# Side-chain replacements in a nanobody against a Paenibacillus VOC domain-containing protein

The target is a VOC domain-containing protein from Paenibacillus.

Target sequence (possibly one domain of the protein): MMNEKEATLIKPELGGYFLYVRDLKKAIQMYCSLFEFPVKEEEVLFGHLYFMPNGIIIDSNDMEGRPIPEWLPVSLKLSTTDINTAFNYVQELGFNIVYGIDRSPIVSWFLFKDPDGNTLMMCEDHK

Starting nanobody, numbered sequentially rather than by an antibody scheme: DVQLQASGGGSVQAGGSLRLSCVASQNIDSFRVMGWYRQVPGSQRERVALILKYGTQYAGSVEGRFTISRDNAKNSIYLQMNNLKPEDSAVYYCRAFRKTAYWGQGTQVTVSS

Predicted structure:
């Protein structure tokens, strides 16, 4: 059996995902609320980076003052066990719906965006 | 069936303080979001303050002056409003969210110059 420390040159796992935002404090509050993570003390690095427990990296580097784009492709797919509650919940938190719930026997999903125009998909798999 | 009963509105002069209360008919531990909204005639309700599992959020116009808090033992949330301005005059509504949203009856806040 091979040693567990033998790995490919590039690890076949994501190291993290950069989510670019203009207002770092507001984005940290919104996304920590979305995932129900506590905002643990100021863990901002270099004045613009915040690492979330789920691998999302909120980053405001070079974003201040940039215009919000009219459209961006979906950049992240999130999962829920209750699409209807999630649909209402993201709106409670200040996200905007881009595309309402599409329902099928195997999957239900919707699209929403944050104040920076980042577009996310929320998905419920129905086995 | 969640019932929310808001109270504590009234008239004050600018610079004064008021404390709003909202009592829920059910255990508020189960709500993901509770908060306060306000409305002036002819406008949509606007968010004032939210209290969530791990934090609070405020509208920019009230940040530093208003404080939302929760008392789970009394099934209540509160809005402490300090340094009130005439533009804070509105009907204030309590809102709670679990799977859907529930609204309380409004309580009038009037701030005179």
């Amino acid at each position: 059996m091979m040693n567990e420390k033998e790995a490919t040159l590039i690890k076949p796992e994501l190291g993290g995902y950069f989510l670019y935002v203009r207002d770092l404090k507001k984005a940290i509050q919104m996304y920590c609320s979305l995932f129900e993570f506590p905002v643990k003390e100021e863990e901002v690095l270099f004045g613009h980076l915040y690492f979330m427990p789920n691998g999302i990296i909120i980053d405001s580097n070079d974003m201040e003052g940039r215009p919000i784009p009219e459209w961006l492709p979906v950049s992240l797919k999130l999962s829920t066990t209750d699409i209807n509650t999630a649909f209402n919940y993201v709106q409670e938190l200040g996200f905007n719906i881009v595309y309402g719930i599409d329902r099928s026997p195997i999957v239900s999903w919707f699209l929403f965006k944050d104040p920076d125009g980042n577009t996310l998909m929320m998905c419920e798999d129905h086995k | 069936d969640v019932q929310l009963q808001a109270s504590g509105g009234g008239s004050v002069q600018a610079g004064g303080s008021l404390r709003l209360s909202c009592v829920a008919s059910q255990n508020i531990d189960s709500f993901r979001v509770m908060g306060w909204y306000r409305q002036v005639p002819g406008s949509q309700r606007e968010r004032v303050a939210l209290i969530l599992k791990y934090g609070t959020q405020y509208a920019g116009s009230v940040e530093g002056r208003f404080t939302i808090s929760r008392d789970n033992a009394k099934n209540s949330i509160y809005l402490q409003m300090n340094n009130l301005k005439p533009e804070d005059s509105a009907v204030y509504y309590c809102r709670a969210f679990r799977k859907t949203a529930y609204w309380g009856q409004g309580t009038q806040v009037t701030v005179s110059s």

Every structure and binding outcome described here comes from computation rather than experiment.

## Trial 1: Y54F and F97M

The binder receives two replacements, Y54F in CDR2 and F97M in CDR3. Its Tyr54 lies against target loop residues Glu36, Phe37 and Pro38, and its Phe97 against target helix residues Thr85, Asn88, Tyr89 and Glu92. Predicted affinity following the pair turns out higher, and this design becomes the incumbent.

Phe54 keeps the loop contacts, while Met97 touches only Asn88 and Tyr89. Binder Val33 and Leu52 now reach target Glu92 and Tyr89, respectively, and binder Tyr37 hydrogen-bonds to Glu92. A flexible methionine may let its neighbours settle closer, although neither replacement is tested alone.

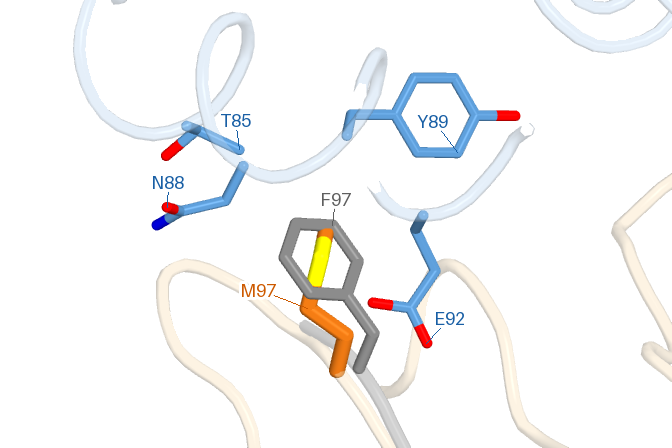
F97M beside target Thr85, Asn88, Tyr89 and Glu92, with the old side chain gray, the new one orange and target residues blue. Dashes in these pictures mark polar contacts in a single prediction; only those that persist from model to model count as bonds in the text.

## Trial 2: R32N

R32N replaces a CDR1 arginine that forms a salt bridge with target Glu36 and rests on target Tyr89. Modelled binding is severely impaired, and Arg32 stays. No reliable pose emerges, plausibly because asparagine lacks both the charge and the length to serve these two partners.

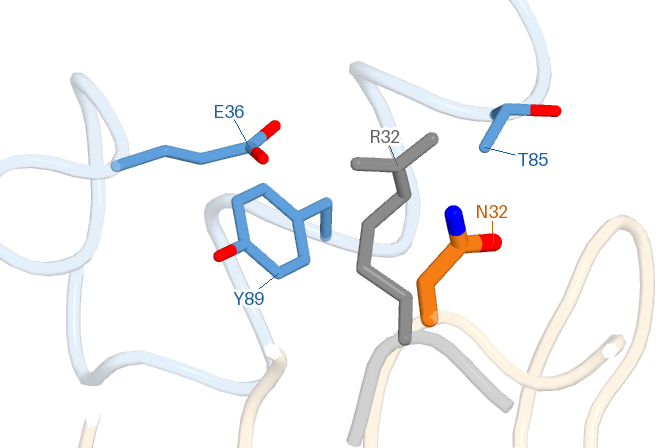
R32N with target Glu36, Thr85 and Tyr89.

## Trial 3: Q57V

Q57V alters a CDR2 glutamine that hydrogen-bonds to target Ser33. Interaction under this variant is expected to be disfavoured, so the incumbent stands. Val57 touches target Gln29 instead. Its short, branched side chain probably offers too little packing to repay the lost hydrogen bond.

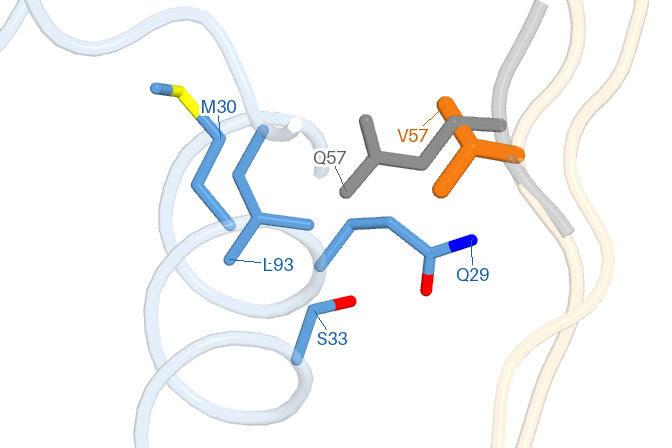
Q57V with target Gln29, Met30, Ser33 and Leu93.

## Trial 4: L52N

L52N puts an amide in place of a CDR2 leucine that contacts target Tyr89. The variant is predicted to rank alongside the incumbent and is not adopted.

Asn52 only grazes target Ser33 and Tyr89, and binder Gln57 loses its bond to Ser33. Gains elsewhere may compensate: binder Phe54 forms a backbone hydrogen bond with target Val39, binder Glu63 pairs with target Lys25, and binder Met97 reaches target Glu92.

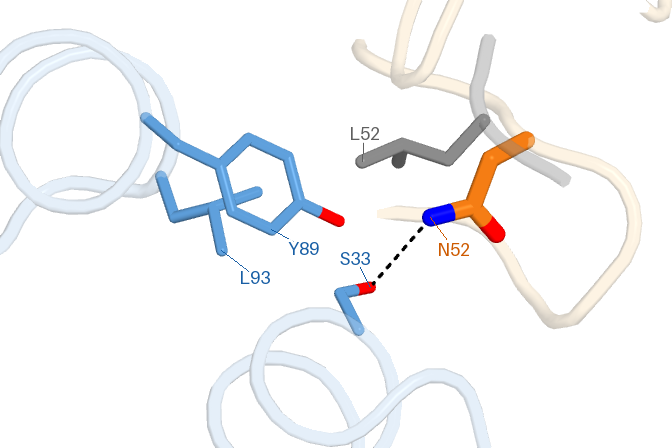
L52N with target Ser33, Tyr89 and Leu93.

## Trial 5: R95P

R95P replaces a CDR3 arginine that lies against target Glu92 and forms a salt bridge with it. In the presence of proline, computed binding appears greatly diminished, and Arg95 is retained. The binder can no longer be placed with confidence. Loss of the charge pair is a likely cause, and proline may also distort the backbone.

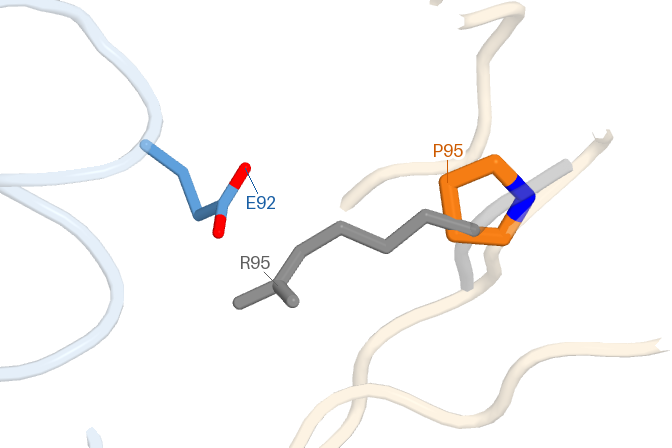
R95P with target Glu92.

## Trial 6: F54V

F54V removes the binder ring that covers target Glu36, Phe37 and Pro38. The replacement leaves predicted binding about as it is, and Phe54 stays. Val54 still meets Glu36 and Pro38 but not Phe37, and binder Leu52 parts from target Tyr89. The target loop apparently does not require an aromatic partner.

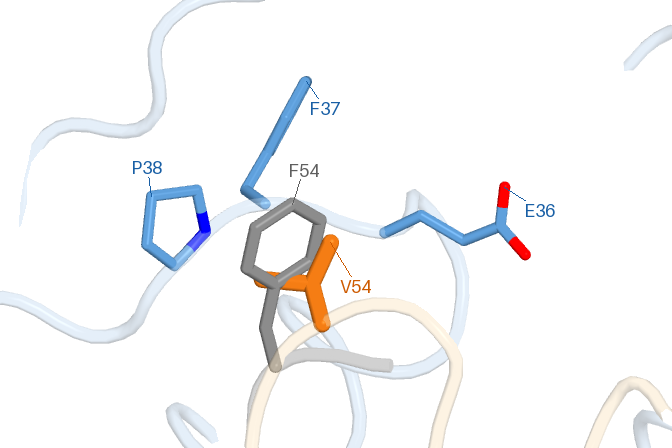
F54V with target Glu36, Phe37 and Pro38.

## Trial 7: F54L and R95F

F54L changes the same loop-facing binder residue, while R95F removes the salt bridge to target Glu92. Predicted affinity turns out far lower, and neither is kept. There is no dependable pose to inspect. Because position 54 tolerates valine and proline at 95 is similarly disruptive, the loss of Arg95 is the likelier cause.

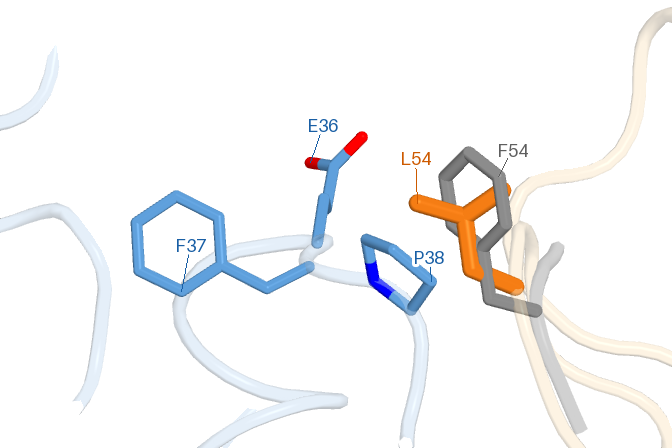
F54L with target Glu36, Phe37 and Pro38.

## Trial 8: G55N

G55N adds a side chain at a CDR2 position with no steady target contact. Modelled binding is improved, and the variant becomes the incumbent.

Asn55 hydrogen-bonds to the backbone of target Phe37 and Val39 and rests against Val39. Binder Leu52 also gains target Ser33, binder Met97 gains target Glu92, and binder Glu63 forms a salt bridge with target Lys25. The amide probably anchors CDR2 by satisfying exposed backbone groups in the target loop.

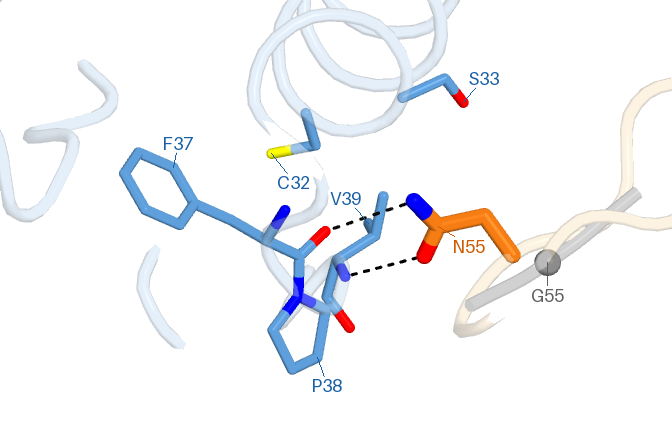
G55N with target Cys32, Ser33, Phe37, Pro38 and Val39.

## Trial 9: V33F

V33F enlarges a CDR1 residue seated against target Tyr89 and Glu92. Interaction is expected to be strongly disfavoured, and Val33 remains. Phe33 touches the same pair, while binder Met97 shifts from target Glu92 to Thr85. Crowding is plausible, but the contacts alone do not explain so large a drop.

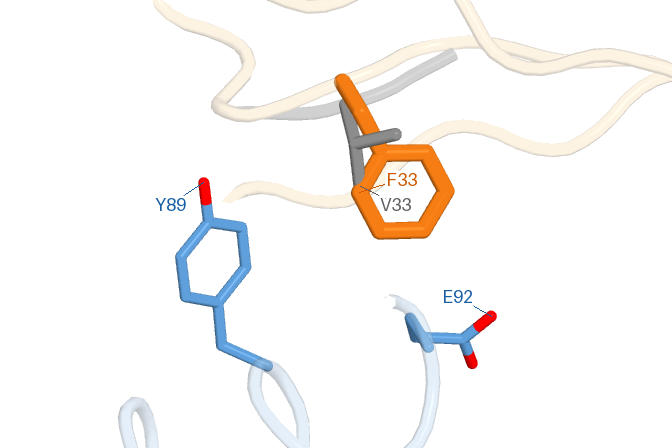
V33F with target Tyr89 and Glu92.

## Trial 10: F54V and N55M

F54V trims the binder ring over target Glu36, Phe37 and Pro38, and N55M removes the amide bonded to that loop's backbone. With both, the binder is predicted to rank far below the incumbent, which stands.

Val54 keeps all three contacts. Met55 lies against target Gln29, Cys32, Ser33 and Val39 but lacks the backbone hydrogen bonds. Since F54V alone is neutral in an earlier background, losing those bonds probably accounts for the decline.

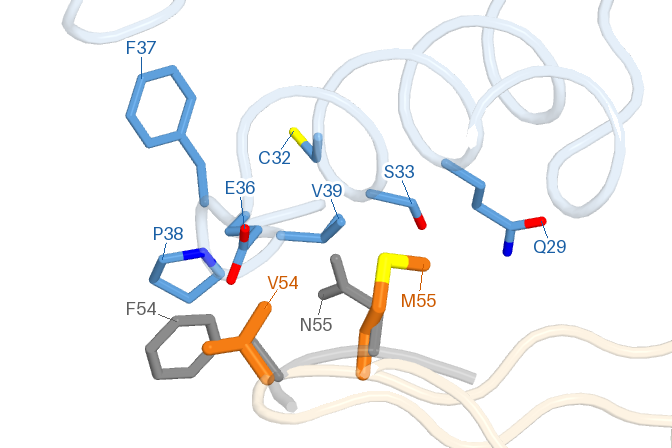
N55M and F54V with target Gln29, Cys32, Ser33 and Glu36 through Val39.

## Trial 11: Q57M

Q57M replaces the binder glutamine that now hydrogen-bonds to target Ser33 and the backbone of target Gln29. In its presence, computed binding appears enhanced, giving a new incumbent.

Met57 lies along target Gln29 and Met30, and binder Asn55 takes up a hydrogen bond to Ser33. Unlike valine, the long nonpolar chain reaches Met30, which may add useful packing while Ser33 still has a partner.

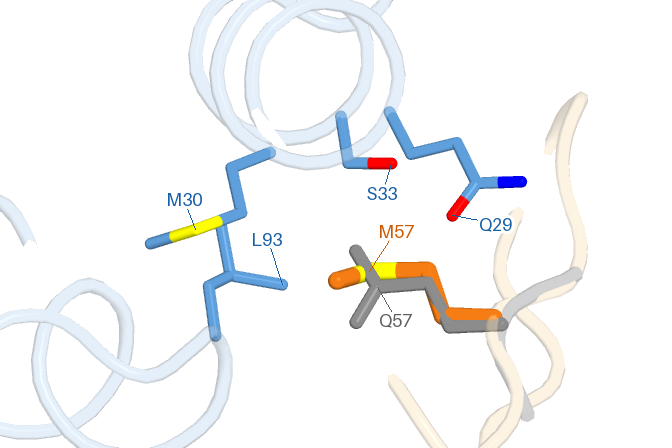
Q57M with target Gln29, Met30, Ser33 and Leu93.

## Trial 12: D29L and F54Y

D29L alters a CDR1 residue without a steady target contact, and F54Y restores the hydroxyl on the ring facing target Glu36, Phe37 and Pro38. The pair leaves predicted binding essentially unchanged and is not carried forward.

Leu29 likewise finds no lasting partner, Tyr54 keeps the loop contacts, and binder Met57 loses target Gln29. The hydroxyl seems to matter little, which points tentatively to F97M as the source of the gain in trial 1.

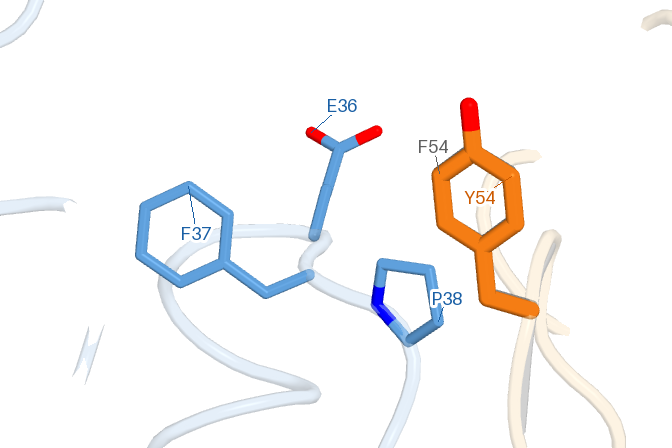
F54Y with target Glu36, Phe37 and Pro38.

## Trial 13: M57E and M97F

M57E and M97F replace two binder methionines, the first touching target Gln29 and Met30, the second target Asn88, Tyr89 and Glu92. Predicted affinity turns out lower, so both methionines stay.

Glu57 keeps Gln29 and bonds to target Ser33 but misses Met30, while Phe97 meets the same three residues as before. Binder Tyr37 and Asn55 lose their hydrogen bonds to Glu92 and Ser33, respectively, and binder Leu52 leaves Tyr89. Either replacement could be responsible.

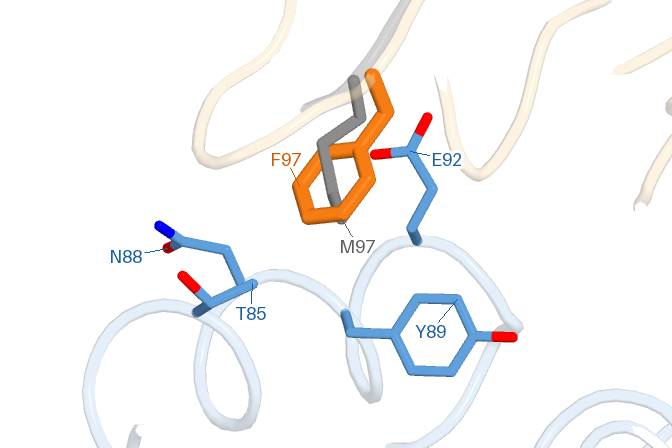
M97F with target Thr85, Asn88, Tyr89 and Glu92.

## Trial 14: R98I

R98I replaces a CDR3 arginine that only brushes target Thr85. Modelled binding is preserved, and the incumbent is kept. Ile98 is just as peripheral, although binder Met57 loses target Gln29. With no salt bridge to the target, this arginine appears dispensable.

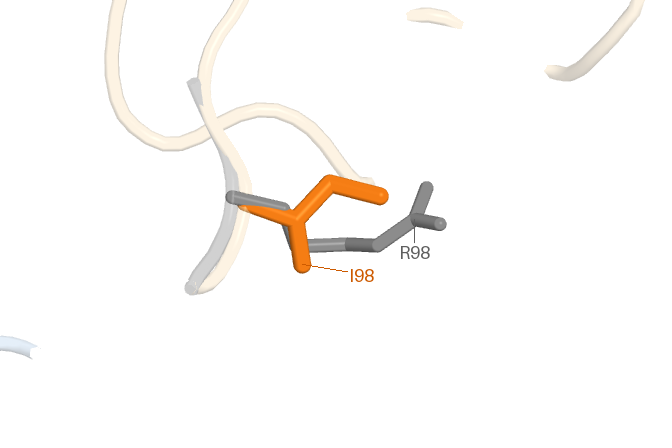
R98I, with no target residue near enough to be drawn.

## Trial 15: L52F

L52F enlarges the binder leucine that contacts target Ser33 and Tyr89. Interaction is expected to be disfavoured, and Leu52 stays. Phe52 keeps both partners and adds target Leu93, so the contacts do not explain the decline. The ring may fit poorly in a space that accepts leucine or asparagine.

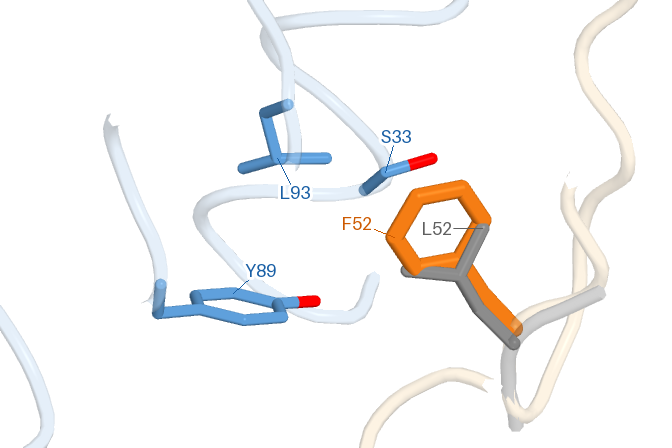
L52F with target Ser33, Tyr89 and Leu93.

## Trial 16: N55G and M97F

N55G removes the binder amide bonded to target Ser33, Phe37 and Val39, and M97F replaces the methionine on target Asn88, Tyr89 and Glu92. The variant is predicted to rank far below the incumbent and is set aside.

Gly55 merely skims target Gln29, while Phe97 keeps the methionine's partners. Binder Lys99 gains a salt bridge to target Asp82, but binder Val33 and Tyr37 lose Glu92, and binder Leu52 loses Ser33. Both reversions may contribute. The Tyr37 hydrogen bond is again absent with Phe97, suggesting that the ring hinders it.

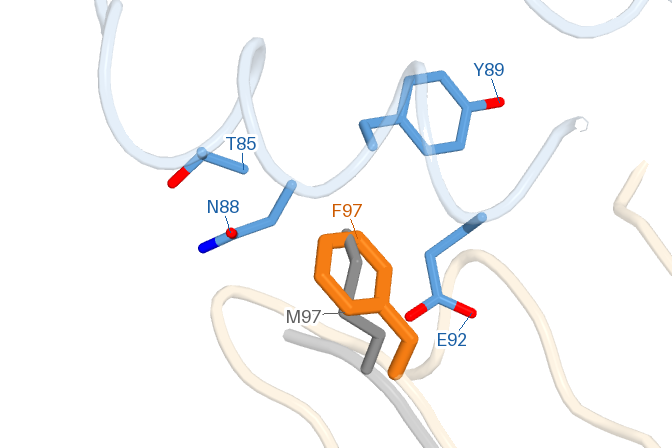
M97F with target Thr85, Asn88, Tyr89 and Glu92.

## Trial 17: R32W

R32W replaces the binder arginine that pairs with target Glu36 and leans on target Tyr89. The replacement weakens predicted binding and is not adopted. Trp32 touches target Glu36, Thr85 and Tyr89 without a salt bridge. Its broad ring probably preserves packing that asparagine cannot, which would explain the milder penalty.

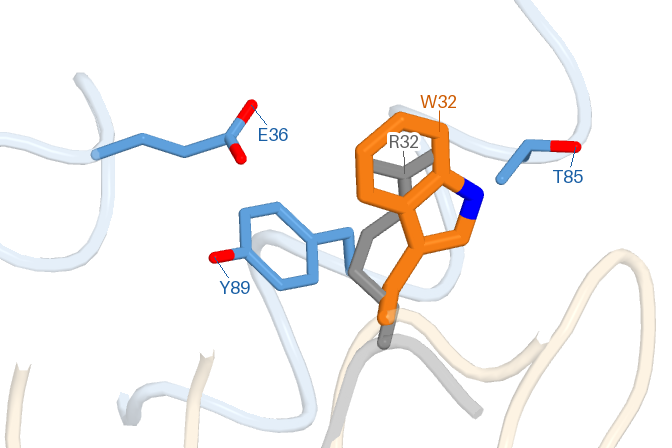
R32W with target Glu36, Thr85 and Tyr89.

## Final design and target preferences

The best design is that of trial 11, which carries Y54F, G55N, Q57M and F97M. It is predicted to bind far better than the starting nanobody, with a confidently modelled interface.

Final sequence: DVQLQASGGGSVQAGGSLRLSCVASQNIDSFRVMGWYRQVPGSQRERVALILKFNTMYAGSVEGRFTISRDNAKNSIYLQMNNLKPEDSAVYYCRAMRKTAYWGQGTQVTVSS

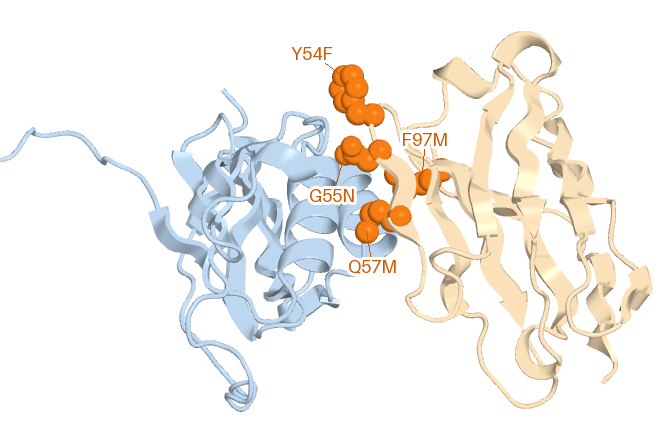
The final complex, with the target pale blue, the binder pale orange and side chains that differ from the start as orange spheres.

The predictions favour arginines at binder positions 32 and 95, paired with target Glu36 and Glu92. Against the target helix bearing Tyr89 and Glu92, they favour a compact Val33, a medium-sized residue at 52 and probably a flexible Met97. In CDR2, they favour Asn55 for bonding to the target loop backbone and Met57 for reaching target Met30. Binder Tyr37, Arg47, Glu63 and Lys99 add polar contacts whose importance is untested, while positions 29, 54 and 98 appear tolerant.

The predictions argue against removing either paired arginine, placing phenylalanine at binder position 33 or 52, shortening position 57 to valine, or trading the hydrogen bonds of Asn55 for nonpolar contact.